Biochemist: The target is 60S ribosomal protein L12: MPPKMDPTAIVDVFVRVTGGEVGAASSLAPKIGPLGLSPKKIGEDIAKETAKEWKGLRVTVKLTVQNRQAKVSVVPSAAALVIKALKEPERDRKKTKNIKHNGNISMDDVIEVARVMRPRSIAKELTGTVKEILGTCVSVGCTVDGKSPKDVQQEIDDGEIEIPAN

The starting antibody Fv, numbered sequentially along each chain, is: VH: EVQLVQSGAEVKKPGSSVKVSCKASGGTFRYSSISWVRQAPGQGLEWMGGISLVLGTPNYAQKFQGRVTITADESTSTAYMELSSLRSEDTAVYYCARRNLYGRGASGDSWGQGTLVTVSS VL: NFMLTQPHSVSESPGKTVTISCTRSSGSIEKRRVYWYQQRPGSAPTTVIYRNSERASGVPDRFSGSIDSSSNSASLTISGLKTEDEADYYCQSRDSSKKILVFGGGTKLTVL

Computed backbone of the complex, before any changes:
């Protein structure tokens, strides 16, 4: 029962990668081989697209497939966006297992991460998405404007911090 | 750093209106709320109302509801307070105060120098 | 509506510690952040403490703010009292709607 694929149809394929690294072709082949794509070529394109801003971070990449070609775009997680905003040094994954992120993120940066994540948030308002990103800051272990992320969440609830509508 | 400069003193007759301005320099005006606080001679501080520039909404103390109008012009970084139907009891120094709404800047309110409004016949 | 009640005046000697109370008449003091302002005669107020316990920029660390849920009150404490601390002090907090600010009646601090 082979599907009859219209080569002009748009198909999205999602893969998890480490930024800047060329993944093994065997990990890509099952997902993209049936679509007529070269796992080697696509692996190189992914490494190139993720090298500048995402080196060493685990990110999701979207492959938009049309006419047996793929456009590579990054779909970063909330944690990846927070870590990027902290401007942490590039790290070896093995060396960072015992190091907390002790950095500080500005509230402006938290709001911008929330805007990026807004389409993937179930919250009805930007304020709700901001509180989700503050939860990510707890997990990352950073401060927000020098305060704990939990205190910032409470200040939003208390009316001391107001979030724009969008 | 953040500075608030208010308009000059005014002498008004009962029944008239006054509009006091508060121009901000430094910081980011649109991330603020601006409060208007008055102080009658020998008296304490009394909050009249304020405006959130993040939300674009004013709020007024019940005592002043219907007599006070608070507005802001983001293009000039200026807030305004207009008090109508003036009485002698409205003789006071009127202050504006700016507060950050993002928690950024980690300083309390910045205050204007005050504007004396004298209401006399 | 609610009130913030402060003592009308307090006095203490240089070098000693003074505490100025601010008692909230209704609603929990914990739910609405407290601000403290200093006003010297003829001057605009300045912020000393914001959001319960944070010192404003340039404020000496001998100034501190705290809250006490059991008495539903906030306190401004000034240790190592100096003559330059002589001023009026106001607390401020929000009502239950979060949209209305209310000042305490003010406390005159005299340093003798």
């Amino acid at each position: 029962m082979p599907p009859k694929m219209d080569p002009t149809a748009i198909v999205d394929v999602f893969v998890r990668v480490t930024g800047g690294e060329v993944g093994a072709a065997s990990s890509l082949a099952p997902k993209i081989g049936p679509l007529g794509l070269s796992p080697k070529k696509i692996g190189e394109d992914i490494a190139k697209e993720t090298a500048k801003e995402w080196k060493g971070l685990r990110v999701t990449v979207k492959l938009t497939v049309q006419n047996r070609q793929a456009k590579v775009s990054v779909v970063p997680s909330a944690a990846a966006l927070v870590i990027k905003a902290l401007k942490e040094p590039e790290r070896d994954r093995k060396k960072t297992k015992n190091i907390k992120h002790n950095g500080n993120i500005s509230m402006d940066d938290v709001i911008e991460v929330a805007r990026v994540m807004r389409p993937r948030s179930i919250a009805k308002e930007l304020t709700g998405t901001v509180k989700e990103i503050l939860g990510t800051c707890v997990s990352v272990g950073c401060t927000v404007d020098g305060k704990s992320p939990k205190d910032v969440q409470q200040e939003i609830d208390d009316g001391e911090i107001e979030i724009p509508a969008n | 750093e953040v500075q608030l400069v208010q308009s000059g003193a005014e002498v008004k007759k009962p029944g008239s209106s006054v509009k006091v301005s508060c121009k901000a320099s430094g910081g980011t005006f649109r991330y603020s709320s601006i409060s208007w606080v008055r102080q009658a001679p020998g008296q304490g501080l009394e909050w009249m109302g304020g405006i959130s520039l993040v939300l674009g909404t004013p709020n007024y103390a019940q005592k002043f509801q219907g007599r006070v109008t608070i507005t802001a012009d983001e293009s000039t970084s200026t807030a305004y307070m207009e008090l109508s139907s003036l009485r002698s009891e409205d003789t006071a120094v009127y202050y504006c105060a700016r507060r950050n709404l993002y928690g950024r800047g980690a300083s309390g309110d910045s205050w204007g120098q005050g504007t004396l409004v004298t209401v006399s016949s | 509506n609610f009130m913030l009640t402060q003592p009308h005046s307090v006095s203490e000697s240089p070098g000693k510690t003074v505490t100025i109370s601010c008692t909230r008449s209704s609603g929990s003091i914990e739910k609405r952040r407290v601000y403290w302002y200093q006003q010297r005669p003829g001057s605009a107020p300045t912020t000393v403490i914001y959001r319960n316990s944070e010192r404003a920029s340039g404020v000496p660390d001998r100034f501190s703010g705290s809250i006490d849920s059991s008495s539903n009150s906030a306190s401004l404490t000034i240790s190592g009292l100096k003559t330059e601390d002589e001023a009026d002090y106001y607390c401020q907090s929000r009502d239950s709607s979060k949209k209305i600010l209310v000042f305490g009646g003010g406390t005159k601090l005299t340093v003798l």

Structural biologist: All structures and binding effects here come from computation, not measurement.

Biochemist: The first mutant is heavy-chain A106→R, at a CDR-H3 alanine with no steady target contact. True or false: predicted binding weakens.

Structural biologist: False; it improves, and this mutant becomes the template for further substitutions. The arginine has no steady partner either. Light-chain R51 now rests against target E160, while light-chain R33 loses target E155. The contacts don't explain the gain, though positive charge may suit this acidic surface.

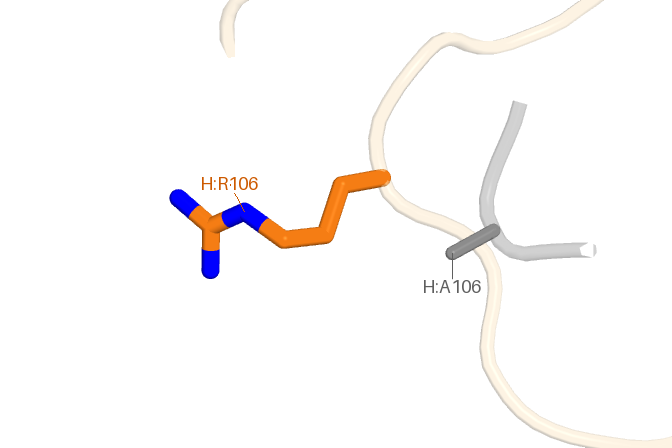
Heavy-chain A106→R, old side chain gray and new orange, with no target residue (blue in other close-ups) near enough to draw. The close-ups each come from a single predicted structure, whose polar contacts are dashed; the description keeps to bonds found in a majority of the models.

Biochemist: Next, heavy-chain G103→K comes with light-chain R33→H. The glycine grazes target M107 and D145; the CDR-L1 arginine lies against target D158 and E160, salt-bridging D158. Is the pair neutral?

Structural biologist: No, it's predicted to be very detrimental, so the template stays. No reliable binding arrangement emerges. Losing the salt bridge may matter, but this mutant can't separate the substitutions.

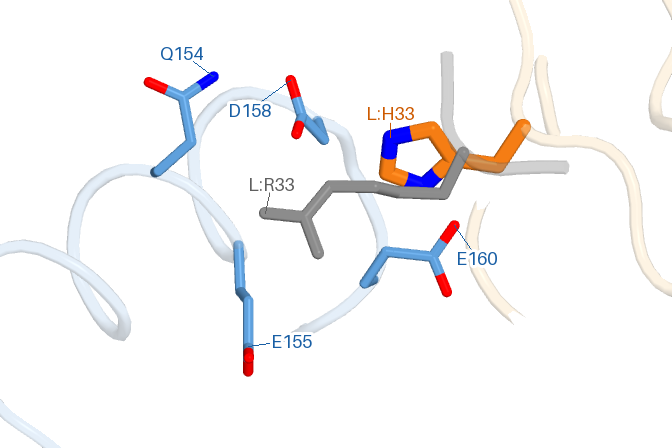
Light-chain R33→H with target Q154, E155, D158 and E160.

Biochemist: Heavy-chain V54, in CDR-H2, sits against target E162, I163 and P164. Is V54→F predicted to be the better binder?

Structural biologist: No, predicted far worse, and valine stays. The antibody can't be placed with confidence; perhaps the ring is too large for the space valine fills.

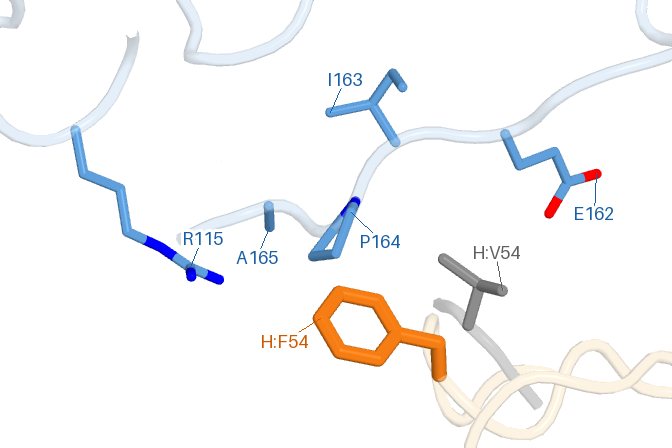
Heavy-chain V54→F overlaid on the template's pose, with target R115, E162, I163 and P164.

Biochemist: Heavy-chain R104 touches target D145, while heavy-chain G105 has no steady contact. Is R104→P with G105→E likely to harm binding?

Structural biologist: No, it's predicted to help, and both enter the template. Proline still touches target D145, and the glutamate finds no steady partner. The pair may restrict CDR-H3 to a useful shape, though neither can be credited alone.

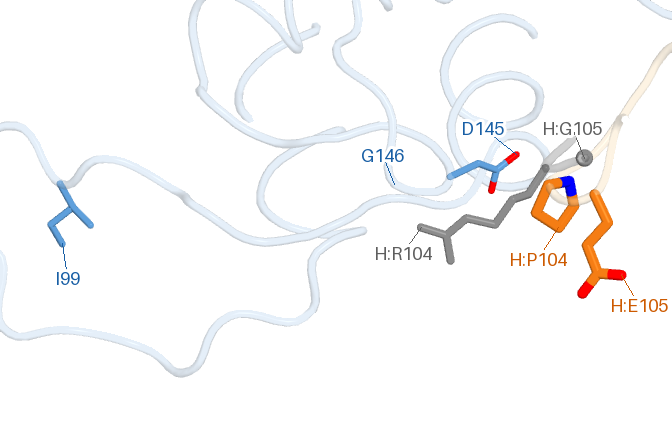
Heavy-chain R104→P and G105→E with target I99, D145 and G146.

Biochemist: Heavy-chain N100 brushes target E160, and heavy-chain L101 lies against target E162, their backbones hydrogen-bonded. Is N100→R with L101→K bad news?

Structural biologist: No, predicted binding is about the same, and the template is unchanged. Arginine still only brushes target E160. Lysine keeps leucine's contacts and adds a hydrogen bond to the backbone of target G159. Its long carbon chain may stand in for leucine.

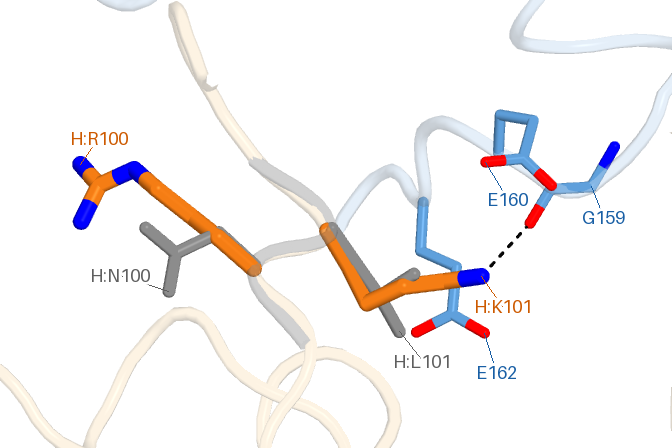
Heavy-chain N100→R and L101→K with target G159, E160 and E162.

Biochemist: Now take light-chain R33→H alone, replacing the arginine that meets target D158 and E160. If built, would it beat the template?

Structural biologist: Probably not; it's predicted to fall far short, so arginine stays. Again there is no dependable pose, showing that this substitution suffices for the damage. Shorter and mostly uncharged, histidine probably can't replace the salt bridge to target D158.

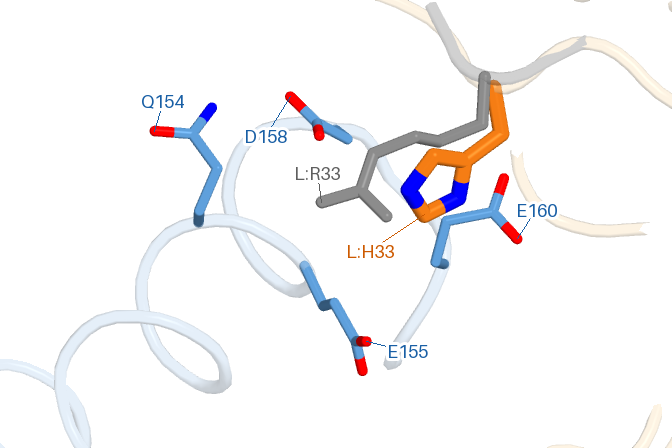
Light-chain R33→H overlaid on the template's pose, with target Q154, E155, D158 and E160.

Biochemist: Heavy-chain L101→G removes the side chain resting on target E162. True or false: the mutant is expected to bind less well.

Structural biologist: True, so leucine stays. The pose shifts: glycine loses the backbone bond to target E162 and only grazes target K147 and E155. Heavy-chain Y31 now meets target M107, I111 and E162, while heavy-chain Y102 leaves target I111. Leucine may help hold the loop in position.

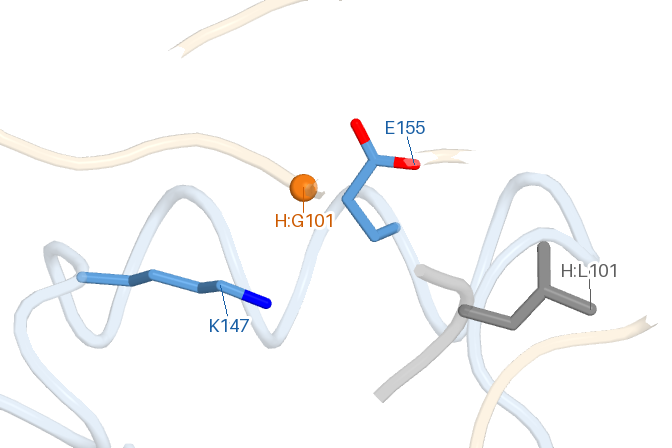
Heavy-chain L101→G, with the template overlaid on the mutant's pose, beside target K147 and E155.

Biochemist: In the present template, heavy-chain R106 salt-bridges target E155, touches target I161 and lies near the like-charged target K147. Heavy-chain N100 skims target E160. Is N100→S with R106→P neutral?

Structural biologist: No, modelled binding is much worse, and neither is kept. Serine still skims target E160, but proline has no steady contact. The lost salt bridge or a distorted loop could be responsible, and serine may contribute.

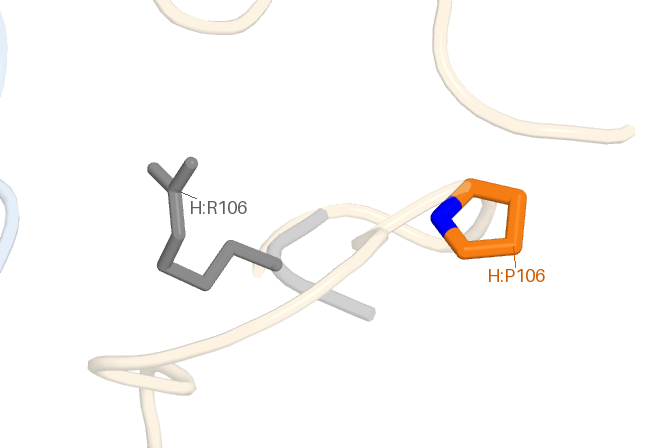
Heavy-chain R106→P, with the template overlaid on the mutant's pose and no target residue near enough to draw.

Biochemist: Suppose heavy-chain R106→P comes instead with heavy-chain P104→Y, replacing the proline against target D145. Is that predicted to be the better binder?

Structural biologist: No, predicted worse, so the template holds. Tyrosine leans on target K147, and the new proline again lacks a partner. Light-chain R33 gains a salt bridge to target E155, apparently without compensating. Both mutants suggest that heavy-chain R106 matters, though neither isolates it.

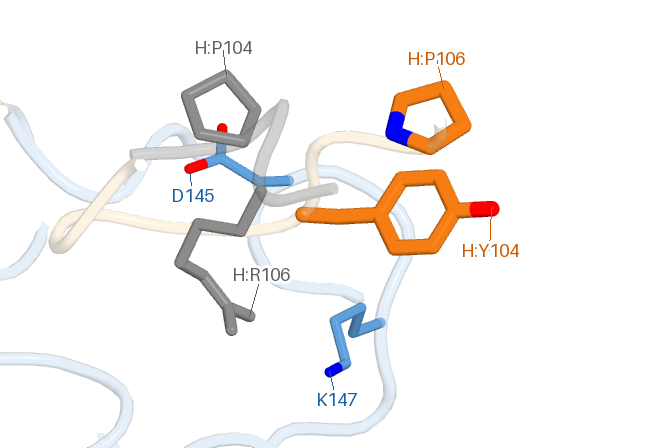
Heavy-chain P104→Y and R106→P, with the template overlaid on the mutant's pose, beside target D145 and K147.

Biochemist: Heavy-chain Y31, in CDR-H1, hardly reaches target D108, and heavy-chain D109, in CDR-H3, has no steady contact. Is Y31→H with D109→F likely to be harmful?

Structural biologist: No, it's predicted to be beneficial, and both join the template. Histidine hydrogen-bonds to target D108, while phenylalanine makes no steady contact. Heavy-chain R99 gains a salt bridge and a hydrogen bond with target E160, and heavy-chain Y102 settles against target I161. The histidine bond, the removal of negative charge facing an acidic target, or both may help.

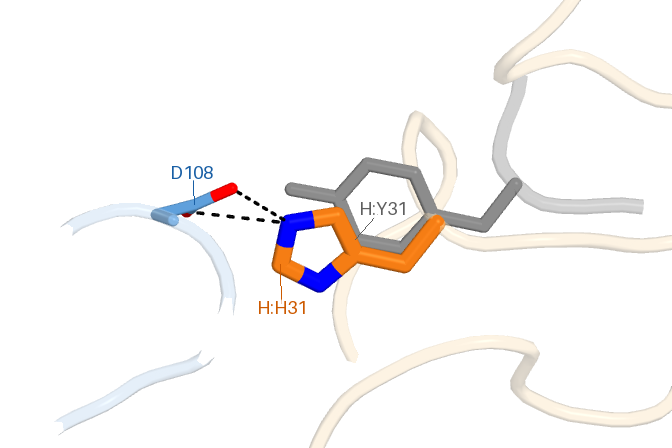
Heavy-chain Y31→H with target D108.

Biochemist: Heavy-chain Y102 now nestles against target M107, I111 and I161 and hydrogen-bonds to the backbone of target E162. Is Y102→I bad news?

Structural biologist: Yes, predicted binding suffers badly, and tyrosine stays. Isoleucine touches target M107, I111 and P164 but lacks the I161 contact and the hydrogen bond. Being hydrophobic seems insufficient; this patch probably favors tyrosine's reach and ability to hydrogen-bond.

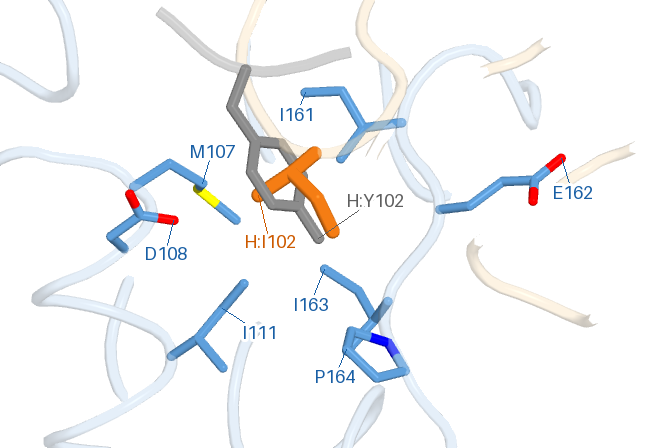
Heavy-chain Y102→I with target M107, I111, I161, E162 and P164.

Biochemist: The backbone of heavy-chain G103 hydrogen-bonds to target D145, and light-chain R33 still meets target D158 and E160. Would a mutant with G103→D and R33→P beat the template?

Structural biologist: Probably not; it's expected to fall short, so neither is kept. Aspartate has no steady contact, and proline touches both of arginine's partners without the salt bridge. Heavy-chain R106 loses its bridges to target D145 and E155, and light-chain R51 its bridge to E155. Poorer charge matching is plausible, though it doesn't explain why the loss is milder than with light-chain R33→H.

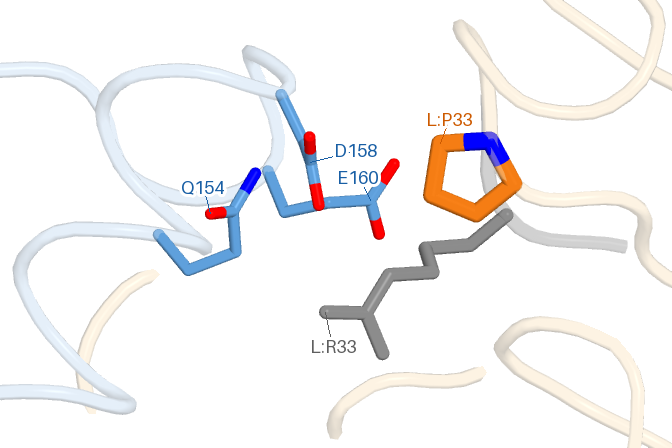
Light-chain R33→P with target Q154, D158 and E160.

Biochemist: In this template, heavy-chain L101 touches target E162 without the backbone bond. True or false: L101→G lowers predicted binding here.

Structural biologist: True, and leucine stays. Glycine actually forms that backbone bond, but heavy-chain H31 loses its bond to target D108, and heavy-chain Y102 trades target I161 and E162 for D108. Since lysine was tolerated in a double mutant, a sizeable side chain seems to matter more than the backbone bond.

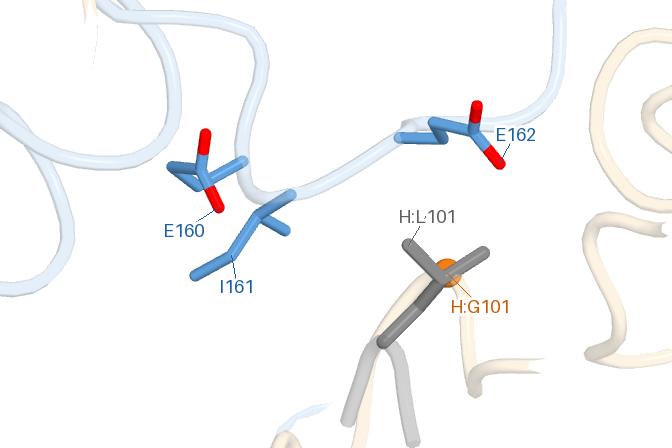
Heavy-chain L101→G with target E160, I161 and E162.

Biochemist: Heavy-chain S52, in CDR-H2, hydrogen-bonds to target E162. Is S52→H neutral?

Structural biologist: No, it's computed to be detrimental, so serine stays. Histidine keeps the bond and also presses against target E162, so the contacts don't explain the loss. Crowding is one possibility.

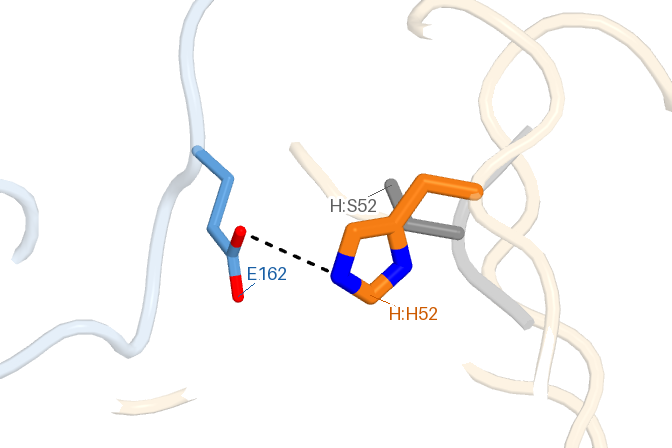
Heavy-chain S52→H with target E162.

Biochemist: Heavy-chain R99 salt-bridges target E160 and bonds to its backbone; heavy-chain Y102 engages target M107, I111, I161 and E162. Is R99→S with Y102→N predicted to bind better?

Structural biologist: No, far worse, and the template stands. No credible pose emerges, probably because the short replacements sacrifice both a charged and a hydrophobic anchor.

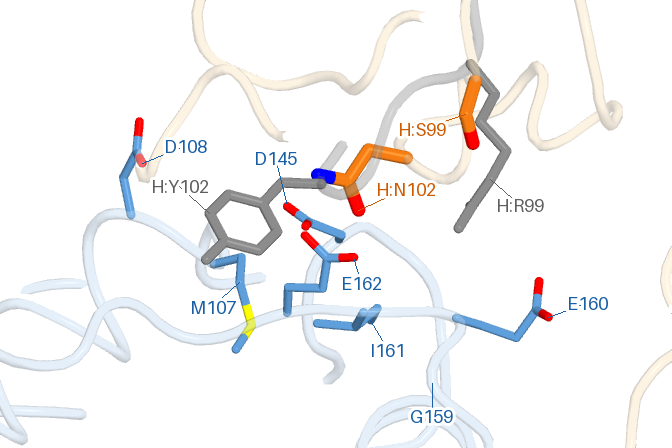
Heavy-chain R99→S and Y102→N overlaid on the template's pose, with target M107, E160, I161 and E162.

Biochemist: Which design is best overall?

Structural biologist: The template carrying heavy-chain Y31→H, R104→P, G105→E, A106→R and D109→F. It's predicted to bind far better than the start, with moderate confidence in its interface: VH: EVQLVQSGAEVKKPGSSVKVSCKASGGTFRHSSISWVRQAPGQGLEWMGGISLVLGTPNYAQKFQGRVTITADESTSTAYMELSSLRSEDTAVYYCARRNLYGPERSGFSWGQGTLVTVSS VL: NFMLTQPHSVSESPGKTVTISCTRSSGSIEKRRVYWYQQRPGSAPTTVIYRNSERASGVPDRFSGSIDSSSNSASLTISGLKTEDEADYYCQSRDSSKKILVFGGGTKLTVL

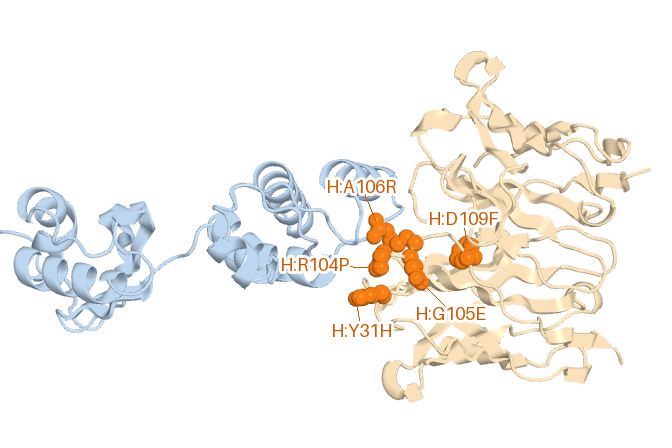
The final complex, target pale blue and binder pale orange, with side chains that differ from the start as orange spheres.

Biochemist: So what does this target want from a binder?

Structural biologist: The predictions favor well-placed arginines along its acidic surface. Light-chain R33 pairs with target D158, heavy-chain R106 with target D145 and E155, and heavy-chain R99 and light-chain R51 and R94 with target E160. Extra charge alone isn't enough, as heavy-chain positions 100 and 101 suggest.

On the heavy chain, they also favor tyrosine at 102 against target M107, I111 and I161, a substantial side chain at 101, a small hydrogen-bonding one at 52 and a compact one at 54. Histidine at 31 and proline at 104 may help, though neither is tested alone.

They disfavor bulky rings at heavy-chain 52 and 54, glycine at heavy-chain 101, replacing heavy-chain Y102 or light-chain R33, and probably proline at heavy-chain 106.